The target is a BON domain-containing protein from an unclassified Verrucomicrobiota bacterium, and the binder is an antibody Fv. Every structure and every verdict on binding here is a computer prediction, not a measurement.

Target sequence: MTKAELHIQNHASAFTSQERFRRIRFRADKTGTDSILIEGYVANYDNFHALKEDWEKTNPPCVTNVFVHVDPQR

Starting design: VH: QVQLVQSGAEVKKPGASVKVSCKASGYTFKYSFMNWVRQAPGQGLEWMGWILPFFDSTNYAQKVQGRVTMTADTSTSTAYMDLRSLRSDDTAVYYCARLFEYLDPEDGDPISVWGQGTTVTVSS VL: DIVMTQTPLSLSVTPGQPASISCKSSQSVQEDDGYNYLYWYLQKPGQPPQLLIYEGSNRASGVPDRFSGSGSGTDFTLKISRVEAEDVGIYYCMQARSAKHTFGQGTKVEIK

Structure prediction before any mutation:
Amino acid sequence: MTKAELHIQNHASAFTSQERFRRIRFRADKTGTDSILIEGYVANYDNFHALKEDWEKTNPPCVTNVFVHVDPQR
Amino acid sequence: QVQLVQSGAEVKKPGASVKVSCKASGYTFKYSFMNWVRQAPGQGLEWMGWILPFFDSTNYAQKVQGRVTMTADTSTSTAYMDLRSLRSDDTAVYYCARLFEYLDPEDGDPISVWGQGTTVTVSS
Amino acid sequence: DIVMTQTPLSLSVTPGQPASISCKSSQSVQEDDGYNYLYWYLQKPGQPPQLLIYEGSNRASGVPDRFSGSGSGTDFTLKISRVEAEDVGIYYCMQARSAKHTFGQGTKVEIK
Repeated sequence: MTKAELHIQNHASAFTSQERFRRIRFRADKTGTDSILIEGYVANYDNFHALKEDWEKTNPPCVTNVFVHVDPQR
Repeated sequence: QVQLVQSGAEVKKPGASVKVSCKASGYTFKYSFMNWVRQAPGQGLEWMGWILPFFDSTNYAQKVQGRVTMTADTSTSTAYMDLRSLRSDDTAVYYCARLFEYLDPEDGDPISVWGQGTTVTVSS
Repeated sequence: DIVMTQTPLSLSVTPGQPASISCKSSQSVQEDDGYNYLYWYLQKPGQPPQLLIYEGSNRASGVPDRFSGSGSGTDFTLKISRVEAEDVGIYYCMQARSAKHTFGQGTKVEIK
């Protein structure tokens, strides 16, 4: 199990269990240098800020790539 | 008014590098994806990659992976695309673009805004 | 990468007649929630592209209602009910289901 996979296993459910992050998914990229991919949508900029701040507090062990859009209809 | 203004045309030799700038105004630059799309003469659109400044997150098309770096300066609302090891088939118009994102989370419809394009010519 | 295939690649239309452009993806561009991450752009001569249709079927602001998009999953169609001179240009579909976006080859629409 990579550092990315373990970190996702330990922390992702604290995010995906929240309504504001219900459209957020976490994946590990195992090719080349290990990285974490966060994908999905948040409804507004406050949720975008919360995602960034709360994720950084988990102290990710590797680069986090983010493919998340602000879309009020999601 | 959302506006994307790109740097001027460039003529380069094979093996050189080019850095194109894209200055954004009229929206909150750091929260939106900035895409780069190129178009070779007489050809279709080719997506090159994007940067999401708030997270300093990038993704690149496989064809240019390893030769491109996309960066952003949120203090000047300017995105940059640096393409290295240029070859003749990199000759194209390079666009920065917001492809389909909302200006404001409460807007009903997404918009698309493209820069005016930067012509990069690679010839020996 | 998701490959986007447009047909036809070129279309010559008598003014006032309809036009139809197909876009097929090598993988579904529809999310589990039913949304289609499929977009149509028009590039008029000498201009950057502009958004016409988002999420498969929604007209962008300011786009005339003679333009309509339909389809889901892997098969999408752009229709112009009555082609006008200002509709001349190259039409592209694009998918954003993947972080790596891809465009179709383009369909050139001309007036004959």

Antibody residues are marked HC (heavy chain) or LC (light chain) and numbered sequentially along each chain. Unmarked residues belong to the target.

At the start, HC Tyr31, HC Phe54 and HC Phe55 lie against a target helix around Phe48. HC Phe33 and HC Trp50 cover the neighboring strand at Phe67, and CDR-H3 reaches toward Asp71. Acidic residues in CDR-L1 pair with Arg23, Arg25 and Arg74.

## Round 1: HC Ser57, LC Asp33

HC Ser57 hydrogen-bonds to the backbone of Val66, while LC Asp33 forms salt bridges with Arg23 and Arg74. What happens on changing HC Ser57 to Lys and LC Asp33 to Asn?

Prediction: The variant ranks far worse, with no reliable binding pose. Lysine may be too long for a spot so near the strand, and neutral asparagine cannot form salt bridges. Either could be responsible.

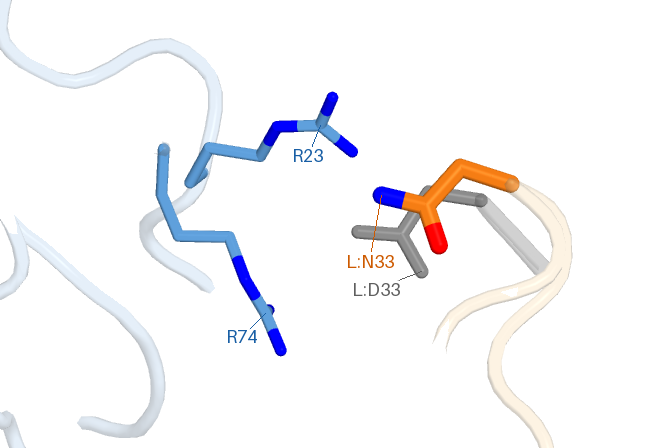
LC Asp33 to Asn near Arg23 and Arg74, overlaid on the earlier pose, with the old side chain gray, the new one orange and target residues blue. Dashes in these pictures mark polar contacts in a single prediction; a bond that most other predictions lack is treated as absent in the text.

## Round 2: HC Tyr31, HC Tyr102

HC Tyr31 rests against Tyr45, Phe48 and His49, hydrogen-bonding to the histidine. HC Tyr102 touches Asp71 and Pro72. How do HC Tyr31 to Thr and HC Tyr102 to Phe fare?

Prediction: Far worse, and the model cannot place the antibody with confidence. Threonine probably covers less of the helix, though the hydroxyl lost from HC Tyr102 may matter too.

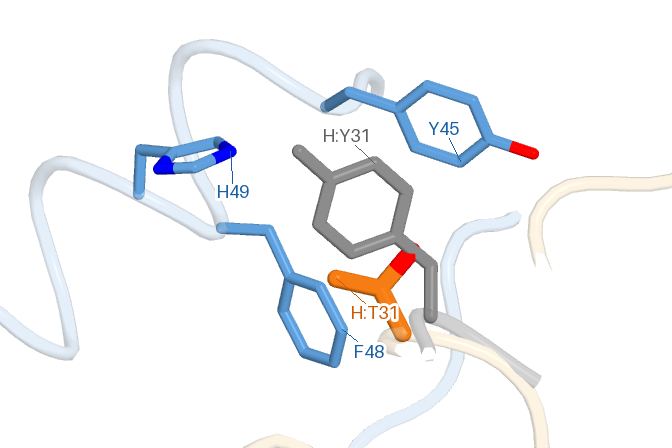
HC Tyr31 to Thr near Tyr45, Phe48 and His49, overlaid on the earlier pose.

## Round 3: HC Phe54, LC Tyr37

HC Phe54 contacts Phe48, His49 and Lys52. LC Tyr37 meets Tyr41 and hydrogen-bonds to Arg74. What follows from HC Phe54 to Pro with LC Tyr37 to Gly?

Prediction: This pair ranks far worse and has no dependable pose. Proline removes a ring from the helix and may distort CDR-H2, while glycine offers Arg74 no side chain.

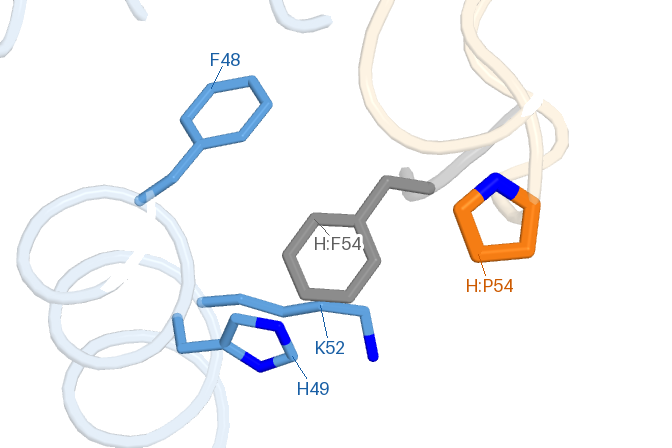
HC Phe54 to Pro near Phe48, His49 and Lys52, overlaid on the earlier pose.

## Round 4: HC Phe54, HC Asp107

HC Phe54 sits on the helix, and HC Asp107 only grazes Pro72. What about HC Phe54 to Ile and HC Asp107 to Glu?

Prediction: The design ranks far worse, its pose uncertain. The second mutation is conservative and peripheral, so suspicion falls on the first: a branched side chain may not replace a flat ring here.

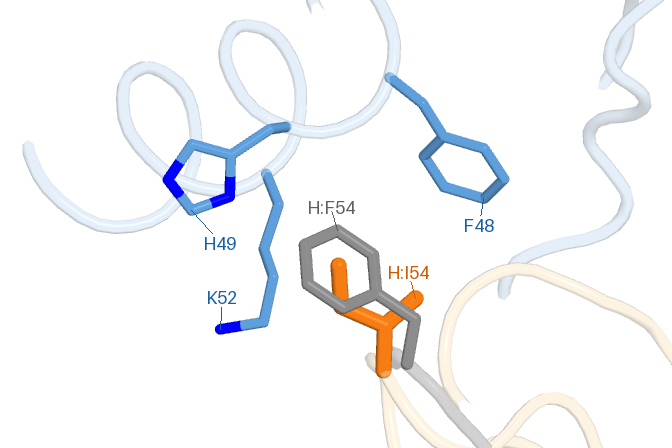
HC Phe54 to Ile beside Phe48, His49 and Lys52.

## Round 5: HC Tyr31, HC Trp50

HC Tyr31 covers the helix at His49, and HC Trp50 leans on Phe67. Where do HC Tyr31 to His and HC Trp50 to Ile land?

Prediction: Far below the working design, without a trustworthy pose. Both side chains shrink, which plausibly thins the packing on helix and strand together.

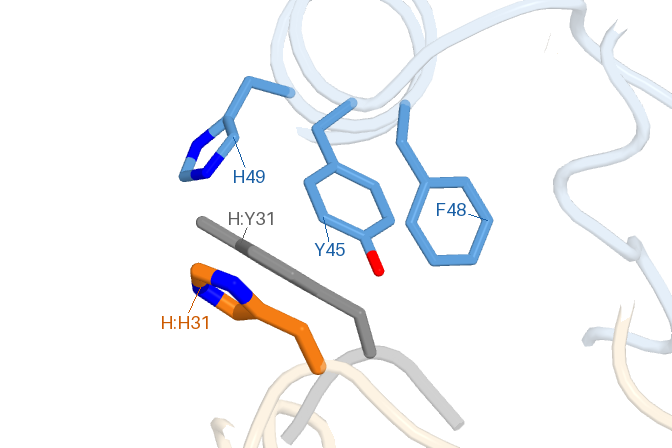
HC Tyr31 to His near Tyr45, Phe48 and His49, overlaid on the earlier pose.

## Round 6: HC Phe100, LC Ala99

HC Phe100 lies against His69, and LC Ala99, in CDR-L3, against Phe67. What do HC Phe100 to Asn and LC Ala99 to Pro do?

Prediction: The variant ranks better and becomes the working design. LC Pro99 keeps Phe67 and also reaches Leu37. HC Asn100 has no lasting contact, and CDR-H3 loses some others, including a backbone hydrogen bond to Tyr45. Proline may fit the hydrophobic patch well enough to compensate, but the two mutations are not tested separately.

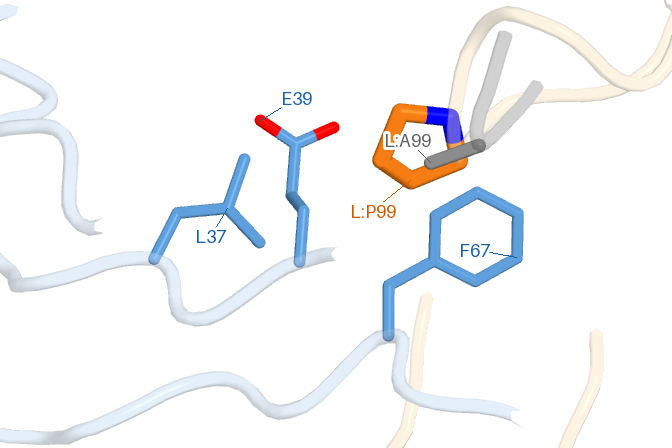
LC Ala99 to Pro beside Leu37, Glu39 and Phe67.

## Round 7: HC Phe55, LC Ser98

HC Phe55 spans helix and strand, touching Phe48, Lys52 and Val66. LC Ser98 just brushes Phe67. How does the design respond to HC Phe55 to Ile and LC Ser98 to Asn?

Prediction: It ranks far worse, and no convincing pose emerges. The lost ring is the likelier cause, since isoleucine may not fill the same space.

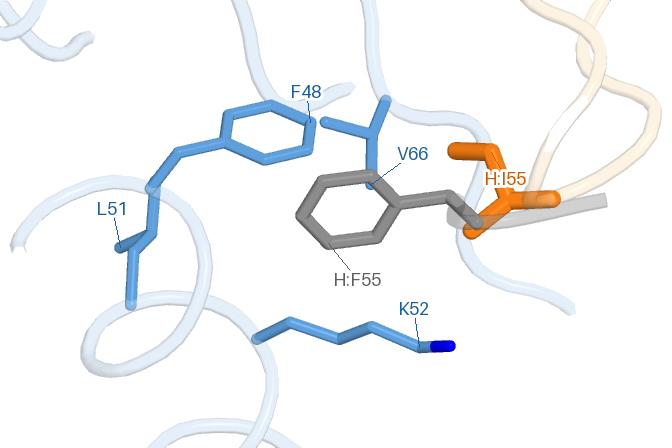
HC Phe55 to Ile beside Phe48, Leu51, Lys52 and Val66.

## Round 8: HC Tyr102, LC Pro99

HC Tyr102 now touches Asp71, and LC Pro99 sits on Leu37 and Phe67. What comes of HC Tyr102 to Glu with LC Pro99 to Ile?

Prediction: A far worse ranking, with the pose in doubt. Glutamate could repel Asp71, and isoleucine gives up proline's hold on the loop's shape.

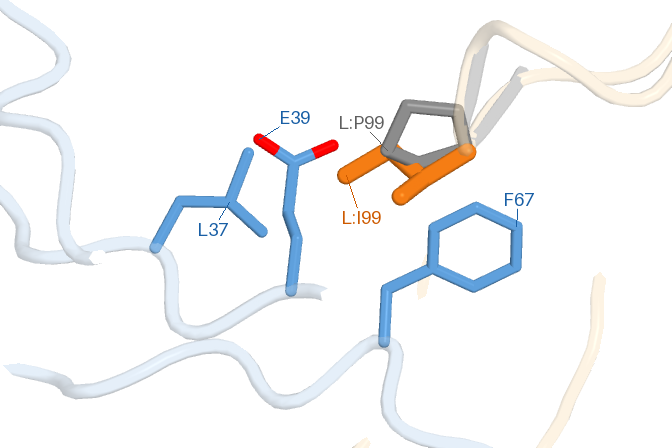
LC Pro99 to Ile near Leu37, Glu39 and Phe67, overlaid on the earlier pose.

## Round 9: HC Tyr31, HC Gly108

HC Tyr31 retains its helix contacts, while HC Gly108 hardly reaches Gln73. What is the effect of HC Tyr31 to Gln and HC Gly108 to Thr?

Prediction: The pair ranks far worse and cannot be placed reliably. Glutamine can hydrogen-bond but lacks a ring, and replacing glycine may strain CDR-H3.

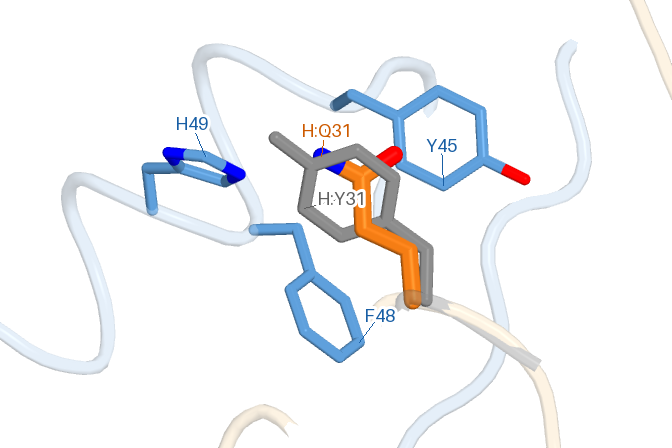
HC Tyr31 to Gln beside Tyr45, Phe48 and His49.

## Round 10: HC Pro105, LC Ser98

HC Pro105 nestles against Tyr45, Val70 and Pro72, and LC Ser98 skims Phe67. How do HC Pro105 to Asp and LC Ser98 to Arg compare?

Prediction: They rank far worse, leaving no credible pose. Aspartate brings charge to a largely nonpolar spot and may loosen the loop, though the bulky arginine could contribute.

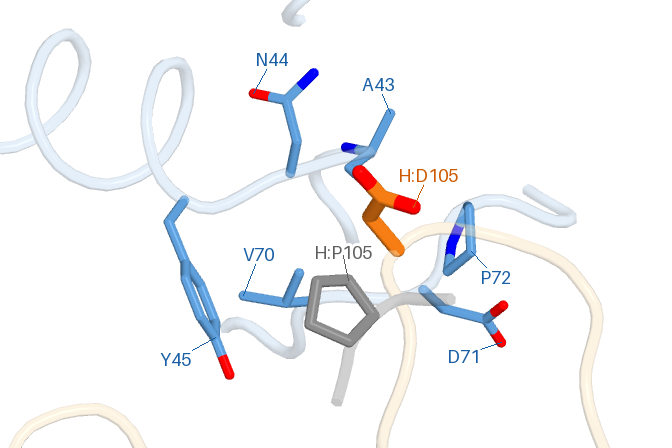
HC Pro105 to Asp near Tyr45, Val70 and Pro72, overlaid on the earlier pose.

## Round 11: HC Tyr31, HC Pro105

Both residues touch Tyr45, from CDR-H1 and CDR-H3 respectively. What happens with HC Tyr31 to Lys and HC Pro105 to Phe?

Prediction: The ranking is far worse, and the pose is unresolved. With both aspartate and phenylalanine faring poorly, proline's shape may be what counts, but lysine could equally explain this result.

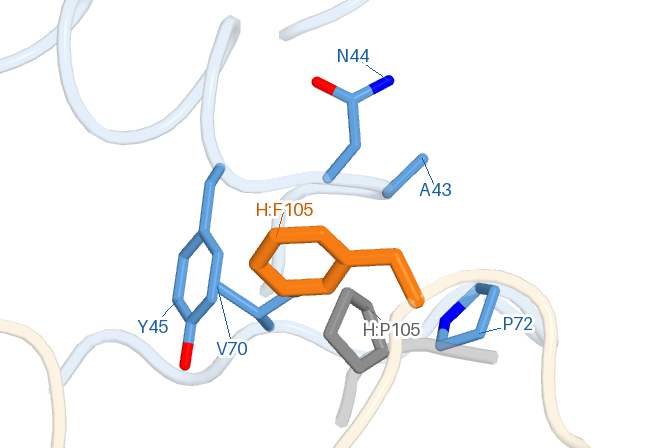
HC Pro105 to Phe beside Tyr45, Val70 and Pro72.

## Round 12: HC Phe33, HC Tyr102

HC Phe33 covers Phe67, Val68 and His69, and HC Tyr102 contacts Asp71. What about HC Phe33 to His with HC Tyr102 to Arg?

Prediction: This ranks better, and both mutations join the working design. HC His33 stays on Phe67 and adds a hydrogen bond to the Val66 backbone, suggesting that a polar ring suits the strand's edge. HC Arg102 makes no stable contact yet. Elsewhere, HC Leu52 leaves Phe48 and LC Asp33 loses its salt bridge to Arg74.

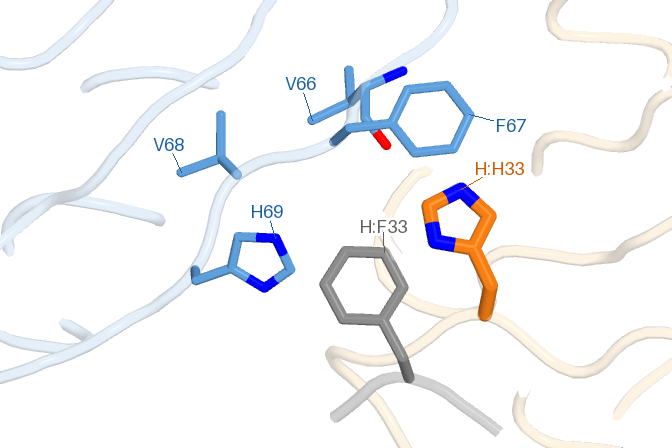
HC Phe33 to His beside Val66, Phe67, Val68 and His69.

## Round 13: LC Ser98, LC Pro99

LC Ser98 now has no persistent contact, and LC Pro99 touches Leu37. Where do LC Ser98 to Phe and LC Pro99 to Lys rank?

Prediction: Worse than the working design. LC Lys99 pairs with Asp29 and touches Leu37 and Phe67, LC Phe98 grazes Phe67, and LC Asp33 regains Arg74. These gains do not explain the drop; losing proline's rigidity might.

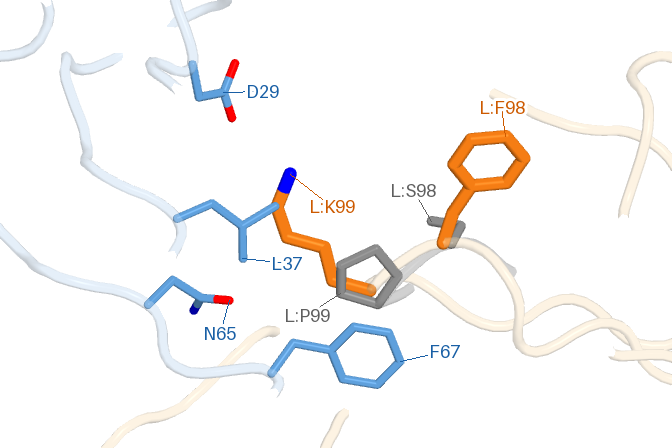
LC Pro99 to Lys and LC Ser98 to Phe near Asp29, Leu37 and Phe67, with the old binder overlaid on the new pose.

## Round 14: HC Leu103, LC Tyr37

At this stage, neither residue holds a consistent contact with the target. What follows from HC Leu103 to Pro and LC Tyr37 to Asp?

Prediction: The variant ranks better and takes over as the working design. LC Asp37 forms a salt bridge with Arg74. HC Thr58 and HC Asn59 engage Asn65, and LC Glu31 hydrogen-bonds to Tyr41 and moves away from the similarly charged Glu39. The new charge pair probably helps, though HC Pro103, still without a firm contact, may also stiffen its loop.

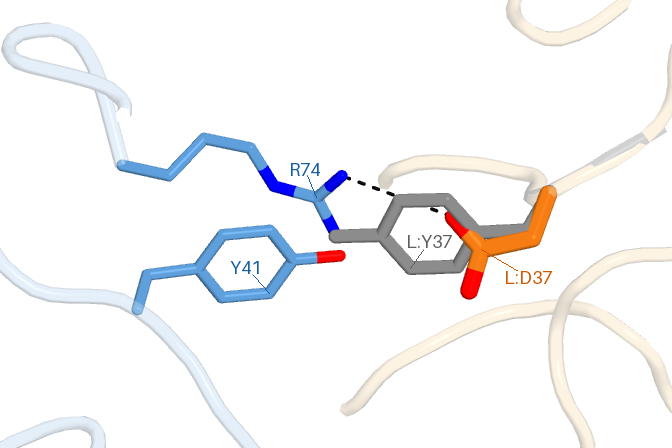
LC Tyr37 to Asp near Tyr41 and Arg74, with the old binder overlaid on the new pose.

## Round 15: HC Tyr31, HC Arg102

HC Tyr31 still meets Tyr45, Phe48 and His49, and HC Arg102 now forms a salt bridge with Asp71. How do HC Tyr31 to Asp and HC Arg102 to Tyr fare?

Prediction: They rank worse. HC Asp31 keeps the same partners and the hydrogen bond, while HC Tyr102 touches Asp71 without a salt bridge. New bonds appear to His49, Lys52 and Arg25, but hydrogen bonds to Asn65 vanish. The missing charge pair and smaller helix contact may outweigh the gains.

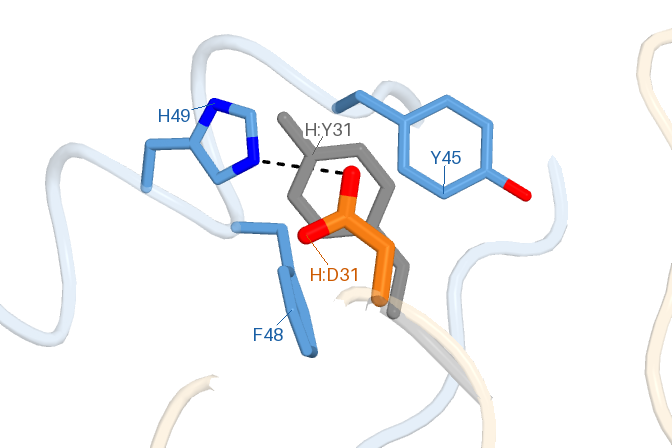
HC Tyr31 to Asp beside Tyr45, Phe48 and His49.

## What the predictions favor

The best design comes from round 14. It ranks far better than the start, with a confidently predicted interface, and carries HC His33, HC Asn100, HC Arg102, HC Pro103, LC Asp37 and LC Pro99.

Final design: VH: QVQLVQSGAEVKKPGASVKVSCKASGYTFKYSHMNWVRQAPGQGLEWMGWILPFFDSTNYAQKVQGRVTMTADTSTSTAYMDLRSLRSDDTAVYYCARLNERPDPEDGDPISVWGQGTTVTVSS VL: DIVMTQTPLSLSVTPGQPASISCKSSQSVQEDDGYNDLYWYLQKPGQPPQLLIYEGSNRASGVPDRFSGSGSGTDFTLKISRVEAEDVGIYYCMQARSPKHTFGQGTKVEIK

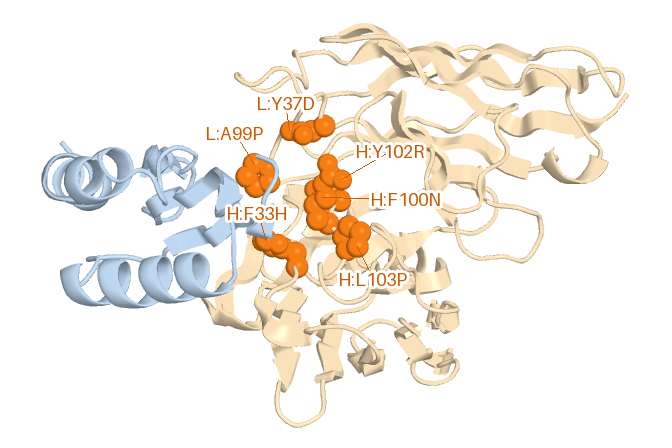
The final complex, with the target pale blue, the binder pale orange and changed side chains as orange spheres.

Every round pairs two mutations, so single-position lessons are inferences. On the helix around Phe48, the predictions favor aromatic rings: HC Tyr31, HC Phe54 and HC Phe55. Along the strand, they favor hydrogen bonds from HC His33, HC Ser57 and HC Asn59, with HC Trp50 and LC Pro99 covering Phe67. Charged sites appear to want opposite charges: LC Asp33 and LC Asp37 for Arg23 and Arg74, and HC Arg102 for Asp71.

The predictions argue against stripping rings from the helix, placing an acid beside Asp71, or replacing LC Pro99 or HC Pro105.